Q: What is the starting design, and how does it sit on its target?
The target is orotidine 5'-phosphate decarboxylase from Desulfovibrionales: MSKIIVALDFDSPKKALDFLATTKKEVEWVKIGLELFSAAGPAFIQEVKKQGFKVFLDLKFFDIPNTVLGAVKSVLTLKIDMLSLHLLGGKEMVTQALRAKEIYPPCIFLGVTLLTSLDKNSLVWPEKRNLEEVVLDLAQKGNTWKIDGIVCSPWEVETLKKHLPHLVFVTPGIRLEKTSDDQKRVLSPKEASQKGSDFLVIGRPITRSKDPVQVLKKIKKELGEA
The starting minibinder is: GASSAAKAAAKIFKKFISAKNELGRKMRIEFSERLSDGLNKDGGKELTDKEIKKINKKEFKKAKKKLKKKFKSKADKKLLKQYSKDLDKALS

A model of the two together, with the target as the first chain:
């Protein structure tokens, strides 16, 4: 069964903690990204962990190898349970970061292929291959470097899992809203789970709801959680 | 430095992924979550190597028991037996 990671899309730690206090019984996993981490820092992560949550620290580390290794060592002391690395950073950056796993072995190291906001026209360099081929190539490289899993769109997970069935798949970009445009089809949590996602990252449909607890219970029921 | 118990757990996790199948993936996820629960139970209290070793052993047994109920194919049973041998050796 797929699990929900609630993306804490707040600009302050107070708003995030108020949300968690209201939803604590229904939330196991949270995602902390660049905005919240920049505002709140490591002390906020320590508080969230103390309250019993599992943390995906989604900073998409991307720097020279020694710098990434140092940053990864530091955040692993906070006992985060997932982190993300840009696979474009290359073999040396990724394999050096993976050496830090013994600091906190439960942490799942995820590779990021391409940002979901990108298309072929927004790339810095010309690319002759379609983006699906680029995403697969990056994921296969990450696999040879021994990454634990991949962050990818729910539209990519089925193909990637066919080639790499042993990797953990984490999918953001889940929407609950319907659209009339076929090219803007909304993937439900159930649809993304059926495509092979292990973890569903869901933000504003939960955090901006008038009743986040009921939204969470409804999603869990659709996923078949007890 | 990481503790001896932490190094042993890291080696076991590598085997889950290298199995290249769904059982390996589910072991990685389940053991990670169970071990996280065990290591963080008392608000992140600092633990000795002996305490971590005991937690590793306890939480892996829970994860294995849960997965044995769901993964009963001949191939899955063989992998679970191999993982049990590797884990006992690493945690002894």
């Amino acid at each position: 069964m797929s699990k929900i990671i609630v993306a804490l899309d707040f600009d302050s730690p107070k708003k995030a903690l108020d949300f968690l206090a209201t939803t604590k019984k229904e939330v196991e996993w949270v995602k902390i990204g660049l905005e919240l981490f920049s505002a709140a820092g490591p002390a906020f992560i320590q508080e969230v962990k103390k309250q019993g949550f599992k943390v995906f620290l989604d900073l998409k580390f991307f720097d020279i190898p020694n710098t990434v290794l140092g940053a990864v060592k530091s955040v692993l002391t906070l006992k985060i349970d997932m982190l993300s690395l840009h696979l474009l950073g290359g073999k040396e950056m990724v394999t050096q970061a993976l050496r830090a796993k013994e600091i906190y072995p439960p942490c799942i190291f995820l590779g990021v292929t391409l940002l979901t906001s990108l298309d072929k026209n927004s790339l810095v360099w010309p690319e002759k291959r379609n983006l699906e081929e680029v995403v697969l190539d990056l994921a296969q490289k990450g696999n040879t470097w021994k990454i634990d899993g991949i962050v990818c769109s729910p539209w990519e997970v089925e193909t990637l899992k066919k080639h790499l069935p042993h990797l953990v798949f984490v999918t953001p970009g889940i929407r609950l809203e319907k659209t009339s445009d076929d090219q803007k089809r909304v993937l439900s949590p159930k649809e993304a789970s059926q495509k092979g996602s292990d973890f569903l990252v869901i933000g504003r449909p939960i955090t901006r709801s008038k009743d986040p607890v009921q939204v969470l219970k409804k999603i869990k029921k659709e996923l078949g959680e007890a | 430095g990481a503790s001896s118990a932490a190094k042993a757990a890291a080696k076991i996790f590598k085997k889950f992924i290298s199995a290249k199948n769904e059982l390996g993936r589910k072991m990685r996820i389940e053991f990670s979550e169970r071990l996280s629960d065990g290591l963080n139970k008392d608000g992140g209290k600092e633990l000795t190597d002996k305490e971590i070793k005991k937690i590793n052993k306890k939480e892996f047994k829970k994860a294995k028991k849960k997965l044995k109920k769901k993964f009963k194919s001949k191939a899955d049973k063989k992998l679970l037996k191999q993982y049990s041998k590797d884990l006992d050796k690493a945690l002894s």

A: Its first helix lies against target Glu102, Pro105 and Pro106, and a connecting loop reaches His166. Its second helix runs from target Asp198 and Val168 past Pro106 to Asp81 and Tyr104. Nothing here is measured in a lab: every structure and effect is a computed prediction.

Q: The first mutant combines A2P and K20E. Binder Ala2 rests on target Glu102, and binder Lys20 on His166. Is it predicted to bind less well than the starting design?

A: No, it is predicted to bind better. Pro2 adds contact with target Ile103, and Glu20 stays against His166. The added packing may help, as may an acid near the target's lysines, but neither substitution is tested alone. This becomes the working design.

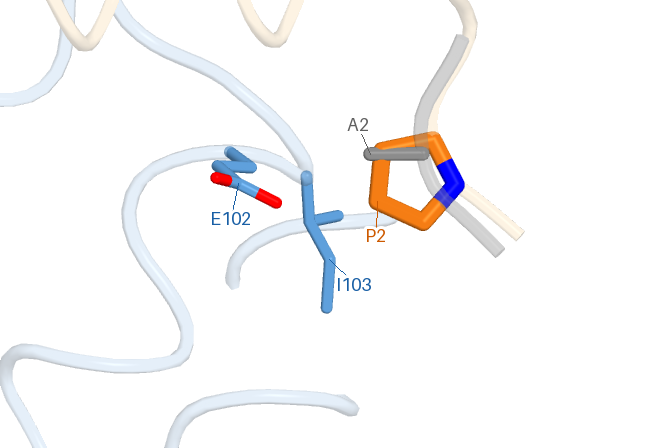
A2P beside target Glu102 and Ile103, with the old side chain gray, the new one orange and target residues blue. Here and below, any dashes link polar atoms that lie close in one sampled model; some don't hold up in repeat predictions, and the text doesn't count them.

Q: Next come I17P and S32T. Binder Ile17 grazes target Lys101, Lys146, Asp148 and His166; Ser32 meets Pro106 and Ile108, hydrogen-bonding to the Pro106 backbone. True or false: predicted binding falls.

A: True, and steeply. Pro17 only brushes His166, and Thr32 keeps the packing without the hydrogen bond. Proline may disrupt the first helix, though threonine could contribute.

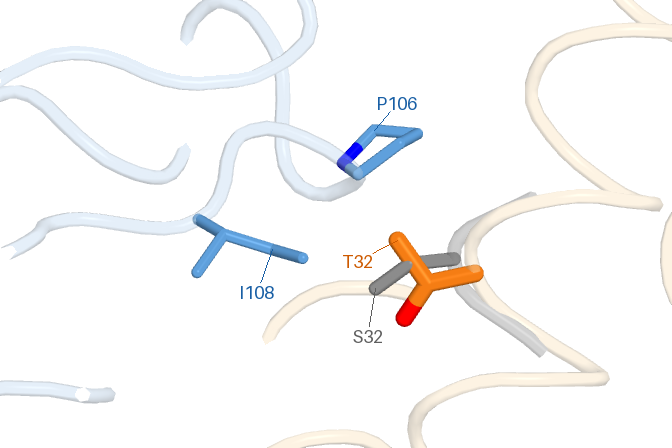
S32T with target Pro106 and Ile108.

Q: Binder Arg25 forms a salt bridge with target Asp198, hydrogen-bonds to the Pro165 backbone and lies against His166 and Leu167, near Lys161. Any predicted binding benefit from R25E?

A: None; it is a large predicted liability, and the model cannot place the mutant reliably. Reversing the charge probably turns attraction to Asp198 into repulsion.

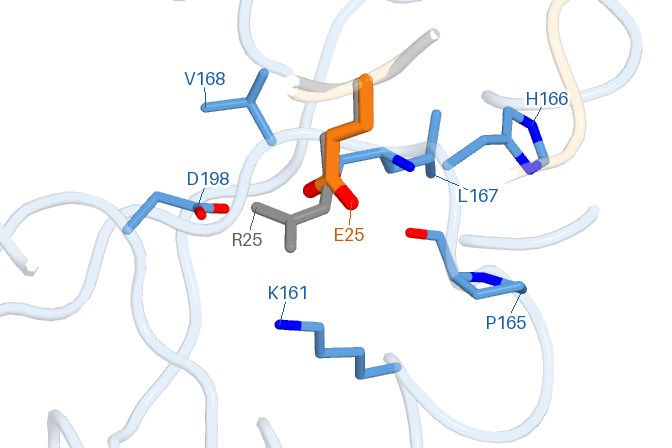
R25E overlaid on the working design's pose, with target Pro165, His166, Leu167 and Asp198.

Q: Binder Ile29 nestles against target Val168, Asp198 and Phe199. Does I29S make predicted binding tighter or looser?

A: Much looser, with no dependable docking arrangement. Small, polar serine presumably cannot cover the hydrophobic patch formed by Val168 and Phe199.

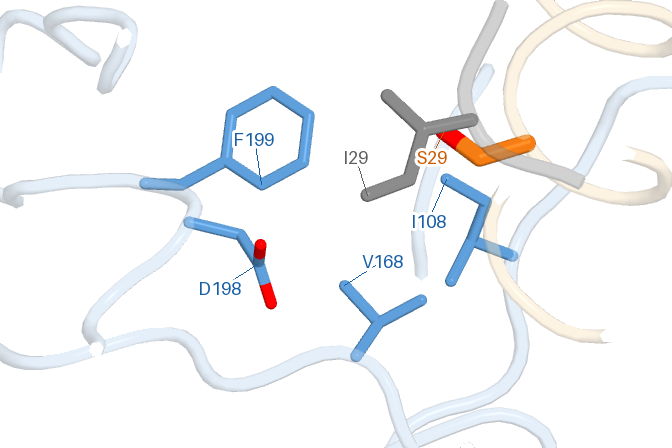
I29S overlaid on the working design's pose, with target Val168, Asp198 and Phe199.

Q: Binder Ala6 touches target Pro105. How should A6S rank against the working design?

A: Level with it in predicted binding. Ser6 keeps the contact, and its hydroxyl seems to add nothing, so the substitution is not kept.

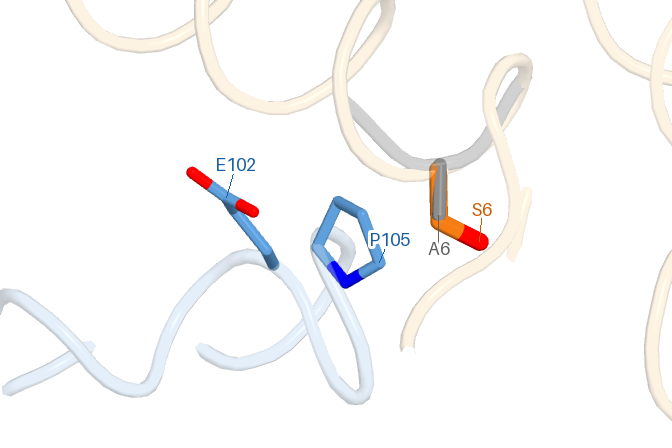
A6S near target Glu102 and Pro105.

Q: Binder Arg28, near target Lys101, pairs with Asp148 and hydrogen-bonds to the Cys107 backbone. Binder Ser36 hydrogen-bonds to Asp81 and Tyr104. Say whether R28T with S36A hurts or helps.

A: It hurts predicted binding. Thr28 now touches target Val168 and Ala36 touches Pro106, but the salt bridge and those hydrogen bonds are gone. New packing apparently fails to compensate, though the two losses cannot be separated.

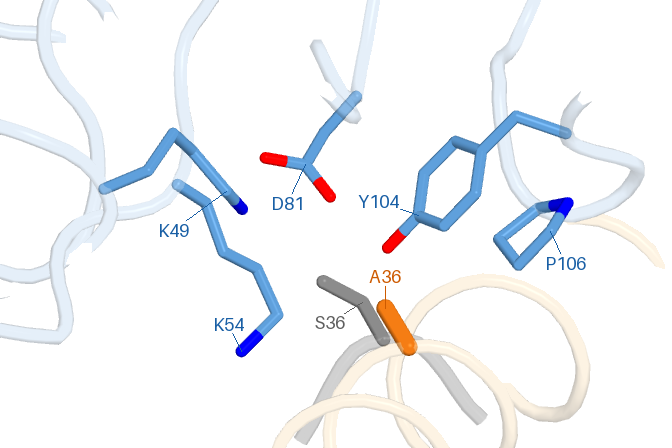
S36A with target Asp81, Tyr104 and Pro106.

Q: Binder Ala9 sits on target Pro105, and Ala10 on Glu102. Is the mutant with A9Y and A10V expected to bind less well than the working design?

A: Yes, its predicted binding is far weaker. Tyr9 and Val10 touch the same partners, so the contacts do not explain it. Extra bulk might keep the helix from seating closely, and valine favors helices less than alanine does.

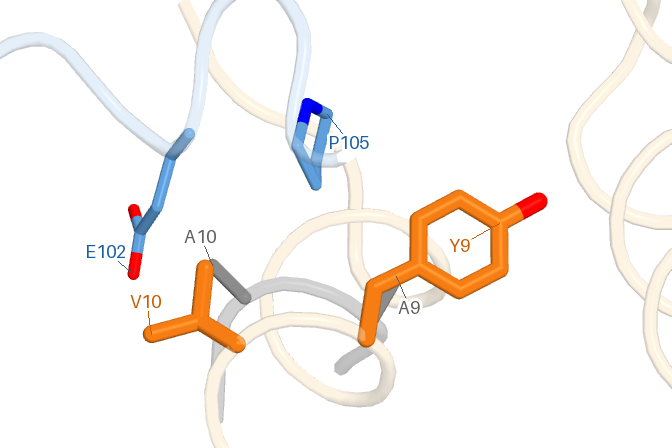
A9Y and A10V against target Glu102 and Pro105.

Q: Another mutant combines A9R, at that Pro105 contact, with S36T, at the serine bonded to target Asp81 and Tyr104. True or false: it is predicted to bind less tightly.

A: True, it is modelled as binding far less tightly, and its placement is uncertain. Long arginine or branched threonine could crowd a site that suits a small residue; either or both may be responsible.

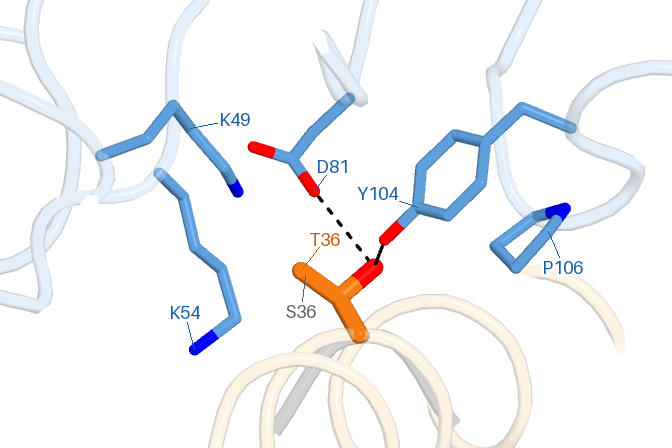
S36T near target Asp81, Tyr104 and Pro106.

Q: Binder Glu20 leans on target His166, while Lys26 only skims Met1 and Asp198. Any benefit from E20I with K26R?

A: None. Predicted binding drops sharply, and no trustworthy complex emerges. Losing the acid at position 20 may matter, but the old contacts offer little explanation and K26R is not tested separately.

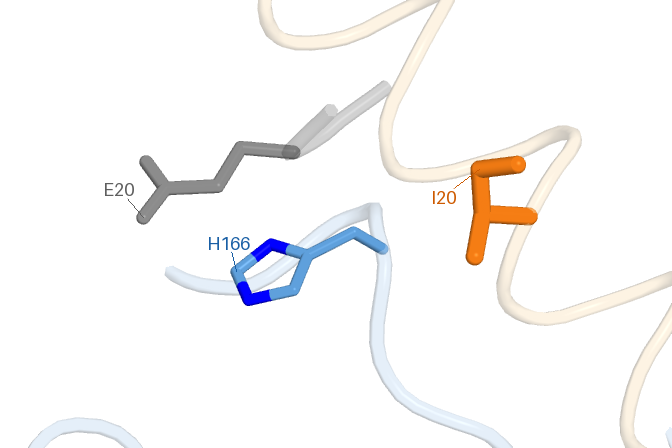
E20I overlaid on the working design's pose, beside target His166.

Q: Back at binder Ile17, which only grazes target Lys101, Lys146, Asp148 and His166, is I17R predicted to bind more tightly or more loosely?

A: More tightly, the prediction says. Arg17 hydrogen-bonds to target Asn143 and to the backbones of Asn143 and Ile147. It lies against Lys146 despite their like charges, and binder Glu20 gains a salt bridge to that lysine. Arginine's reach and hydrogen-bond donors probably engage carbonyls that isoleucine cannot. I17R joins A2P and K20E in the working design.

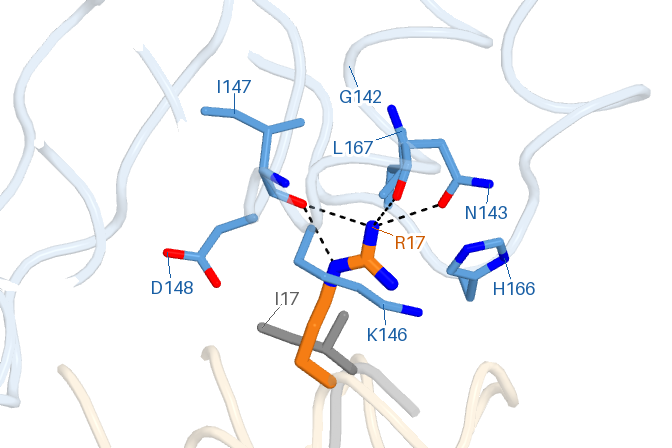
I17R with target Asn143, Lys146 and Ile147.

Q: How should S36N rank, replacing the binder serine that hydrogen-bonds to target Asp81 and Tyr104?

A: Far below the working design in predicted binding. Asn36 keeps both partners and adds hydrogen bonds to target Lys49 and the Lys79 backbone. However, binder Leu39 loses contact with Pro106, and Pro2 with Ile103. The larger side chain may shift the binder; more hydrogen bonds need not mean a better fit.

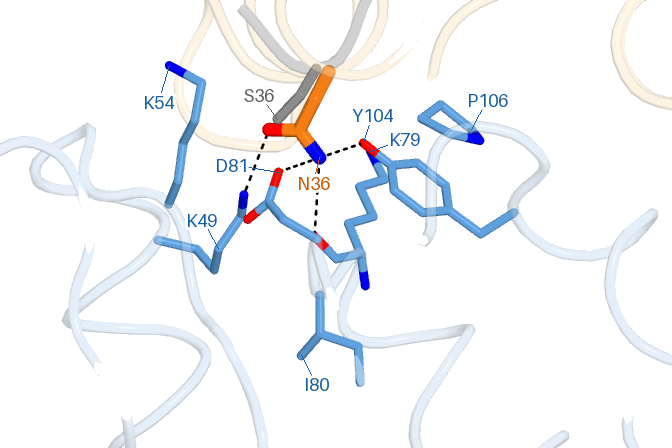
S36N with target Lys49, Lys79, Asp81 and Tyr104.

Q: Binder Glu33 lies against target Lys3, Trp29 and Lys54, with a salt bridge to Lys3 and a hydrogen bond to Trp29, close to Glu28. Say whether E33N hurts or helps.

A: Neither, as modelled. Asn33 gives up those contacts except with Lys54, to which it now hydrogen-bonds. That bond and reduced repulsion from Glu28 may offset the losses. Glu33 stays.

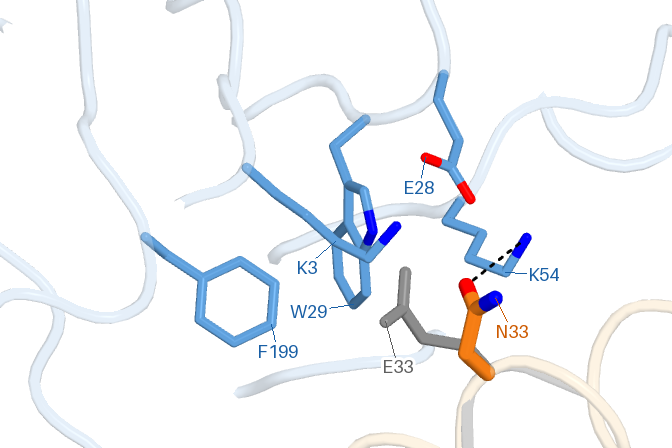
E33N with target Lys3, Glu28, Trp29 and Lys54.

Q: Binder Ser32 contacts target Pro106 and Ile108 and hydrogen-bonds to the Pro106 backbone. Would S32A be expected to bind less well than the working design?

A: No, comparable binding is predicted, and Ser32 stays. Ala32 retains the packing, so the hydrogen bond looks dispensable. Its loss alone is therefore unlikely to explain the earlier I17P and S32T result.

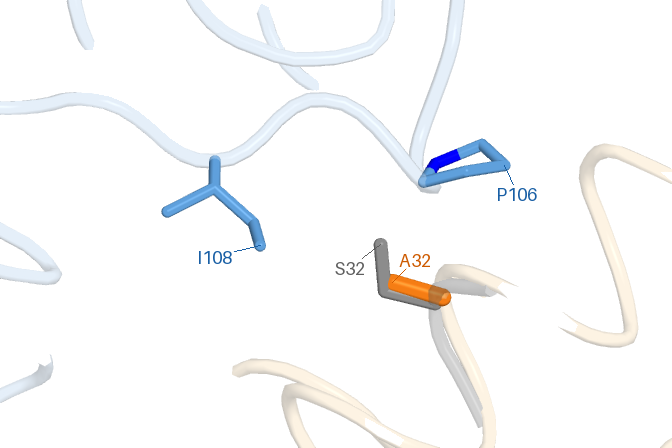
S32A against target Pro106 and Ile108.

Q: A6E changes the binder alanine that touches target Pro105. True or false: predicted binding weakens.

A: False; it is roughly equal, and Ala6 stays. Glu6 still touches Pro105. With serine also tolerated, this position probably leaves room for a side chain to point toward solvent.

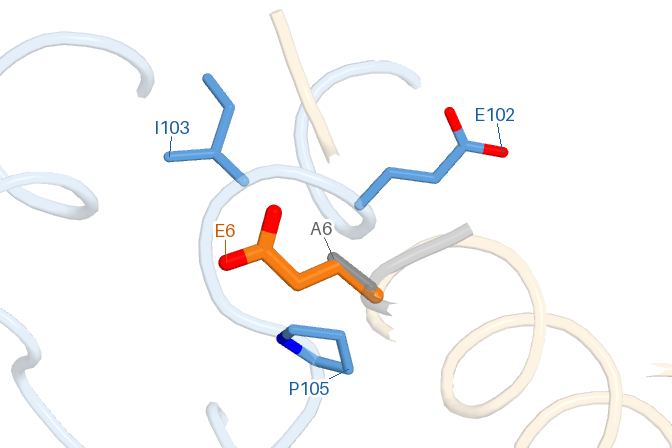
A6E near target Glu102, Ile103 and Pro105.

Q: Binder Arg17 hydrogen-bonds to target Asn143 and Ile147 and lies along Lys146. Any benefit from R17A?

A: None; it is a predicted liability. Ala17 barely reaches His166, the hydrogen bonds vanish, and binder Glu20 loses its salt bridge to Lys146. This supports the inference that arginine's long, polar side chain is what helps here.

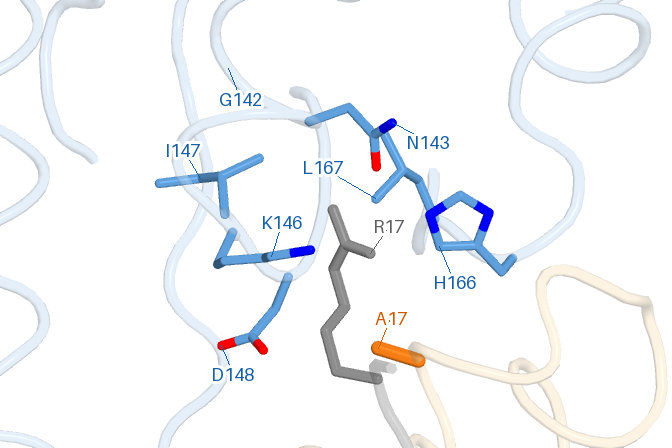
R17A with target Asn143, Lys146, Ile147 and His166.

Q: Which design is best overall?

A: The one carrying A2P, K20E and I17R. It has a confidently modelled interface and is predicted to bind far better than the starting design.
Its sequence is: GPSSAAKAAAKIFKKFRSAENELGRKMRIEFSERLSDGLNKDGGKELTDKEIKKINKKEFKKAKKKLKKKFKSKADKKLLKQYSKDLDKALS

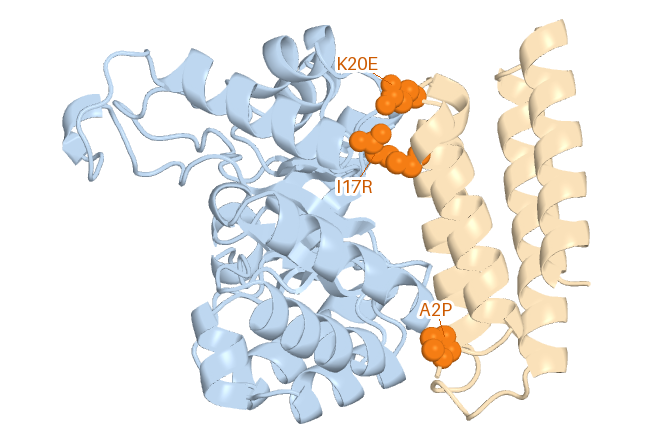
The final complex, with the target pale blue, the binder pale orange and side chains that differ from the start as orange spheres.

Q: What does this target want from a binder?

A: The predictions favor arginine at binder position 17 for target Asn143 and Ile147, arginine at 25 for Asp198, hydrophobic isoleucine at 29 for Val168 and Phe199, and a small serine at 36 for Asp81 and Tyr104. Less certainly, since they were changed only in pairs, they favor Pro2, Glu20 near target Lys146, Arg28 facing Asp148, and alanines at 9 and 10 against Pro105 and Glu102.

Binder positions 6, 32 and 33 tolerate the single substitutions tried. The predictions argue against alanine at 17, an acid at 25, serine at 29 and asparagine at 36, and more tentatively against proline at 17 or added bulk at 9 and 10.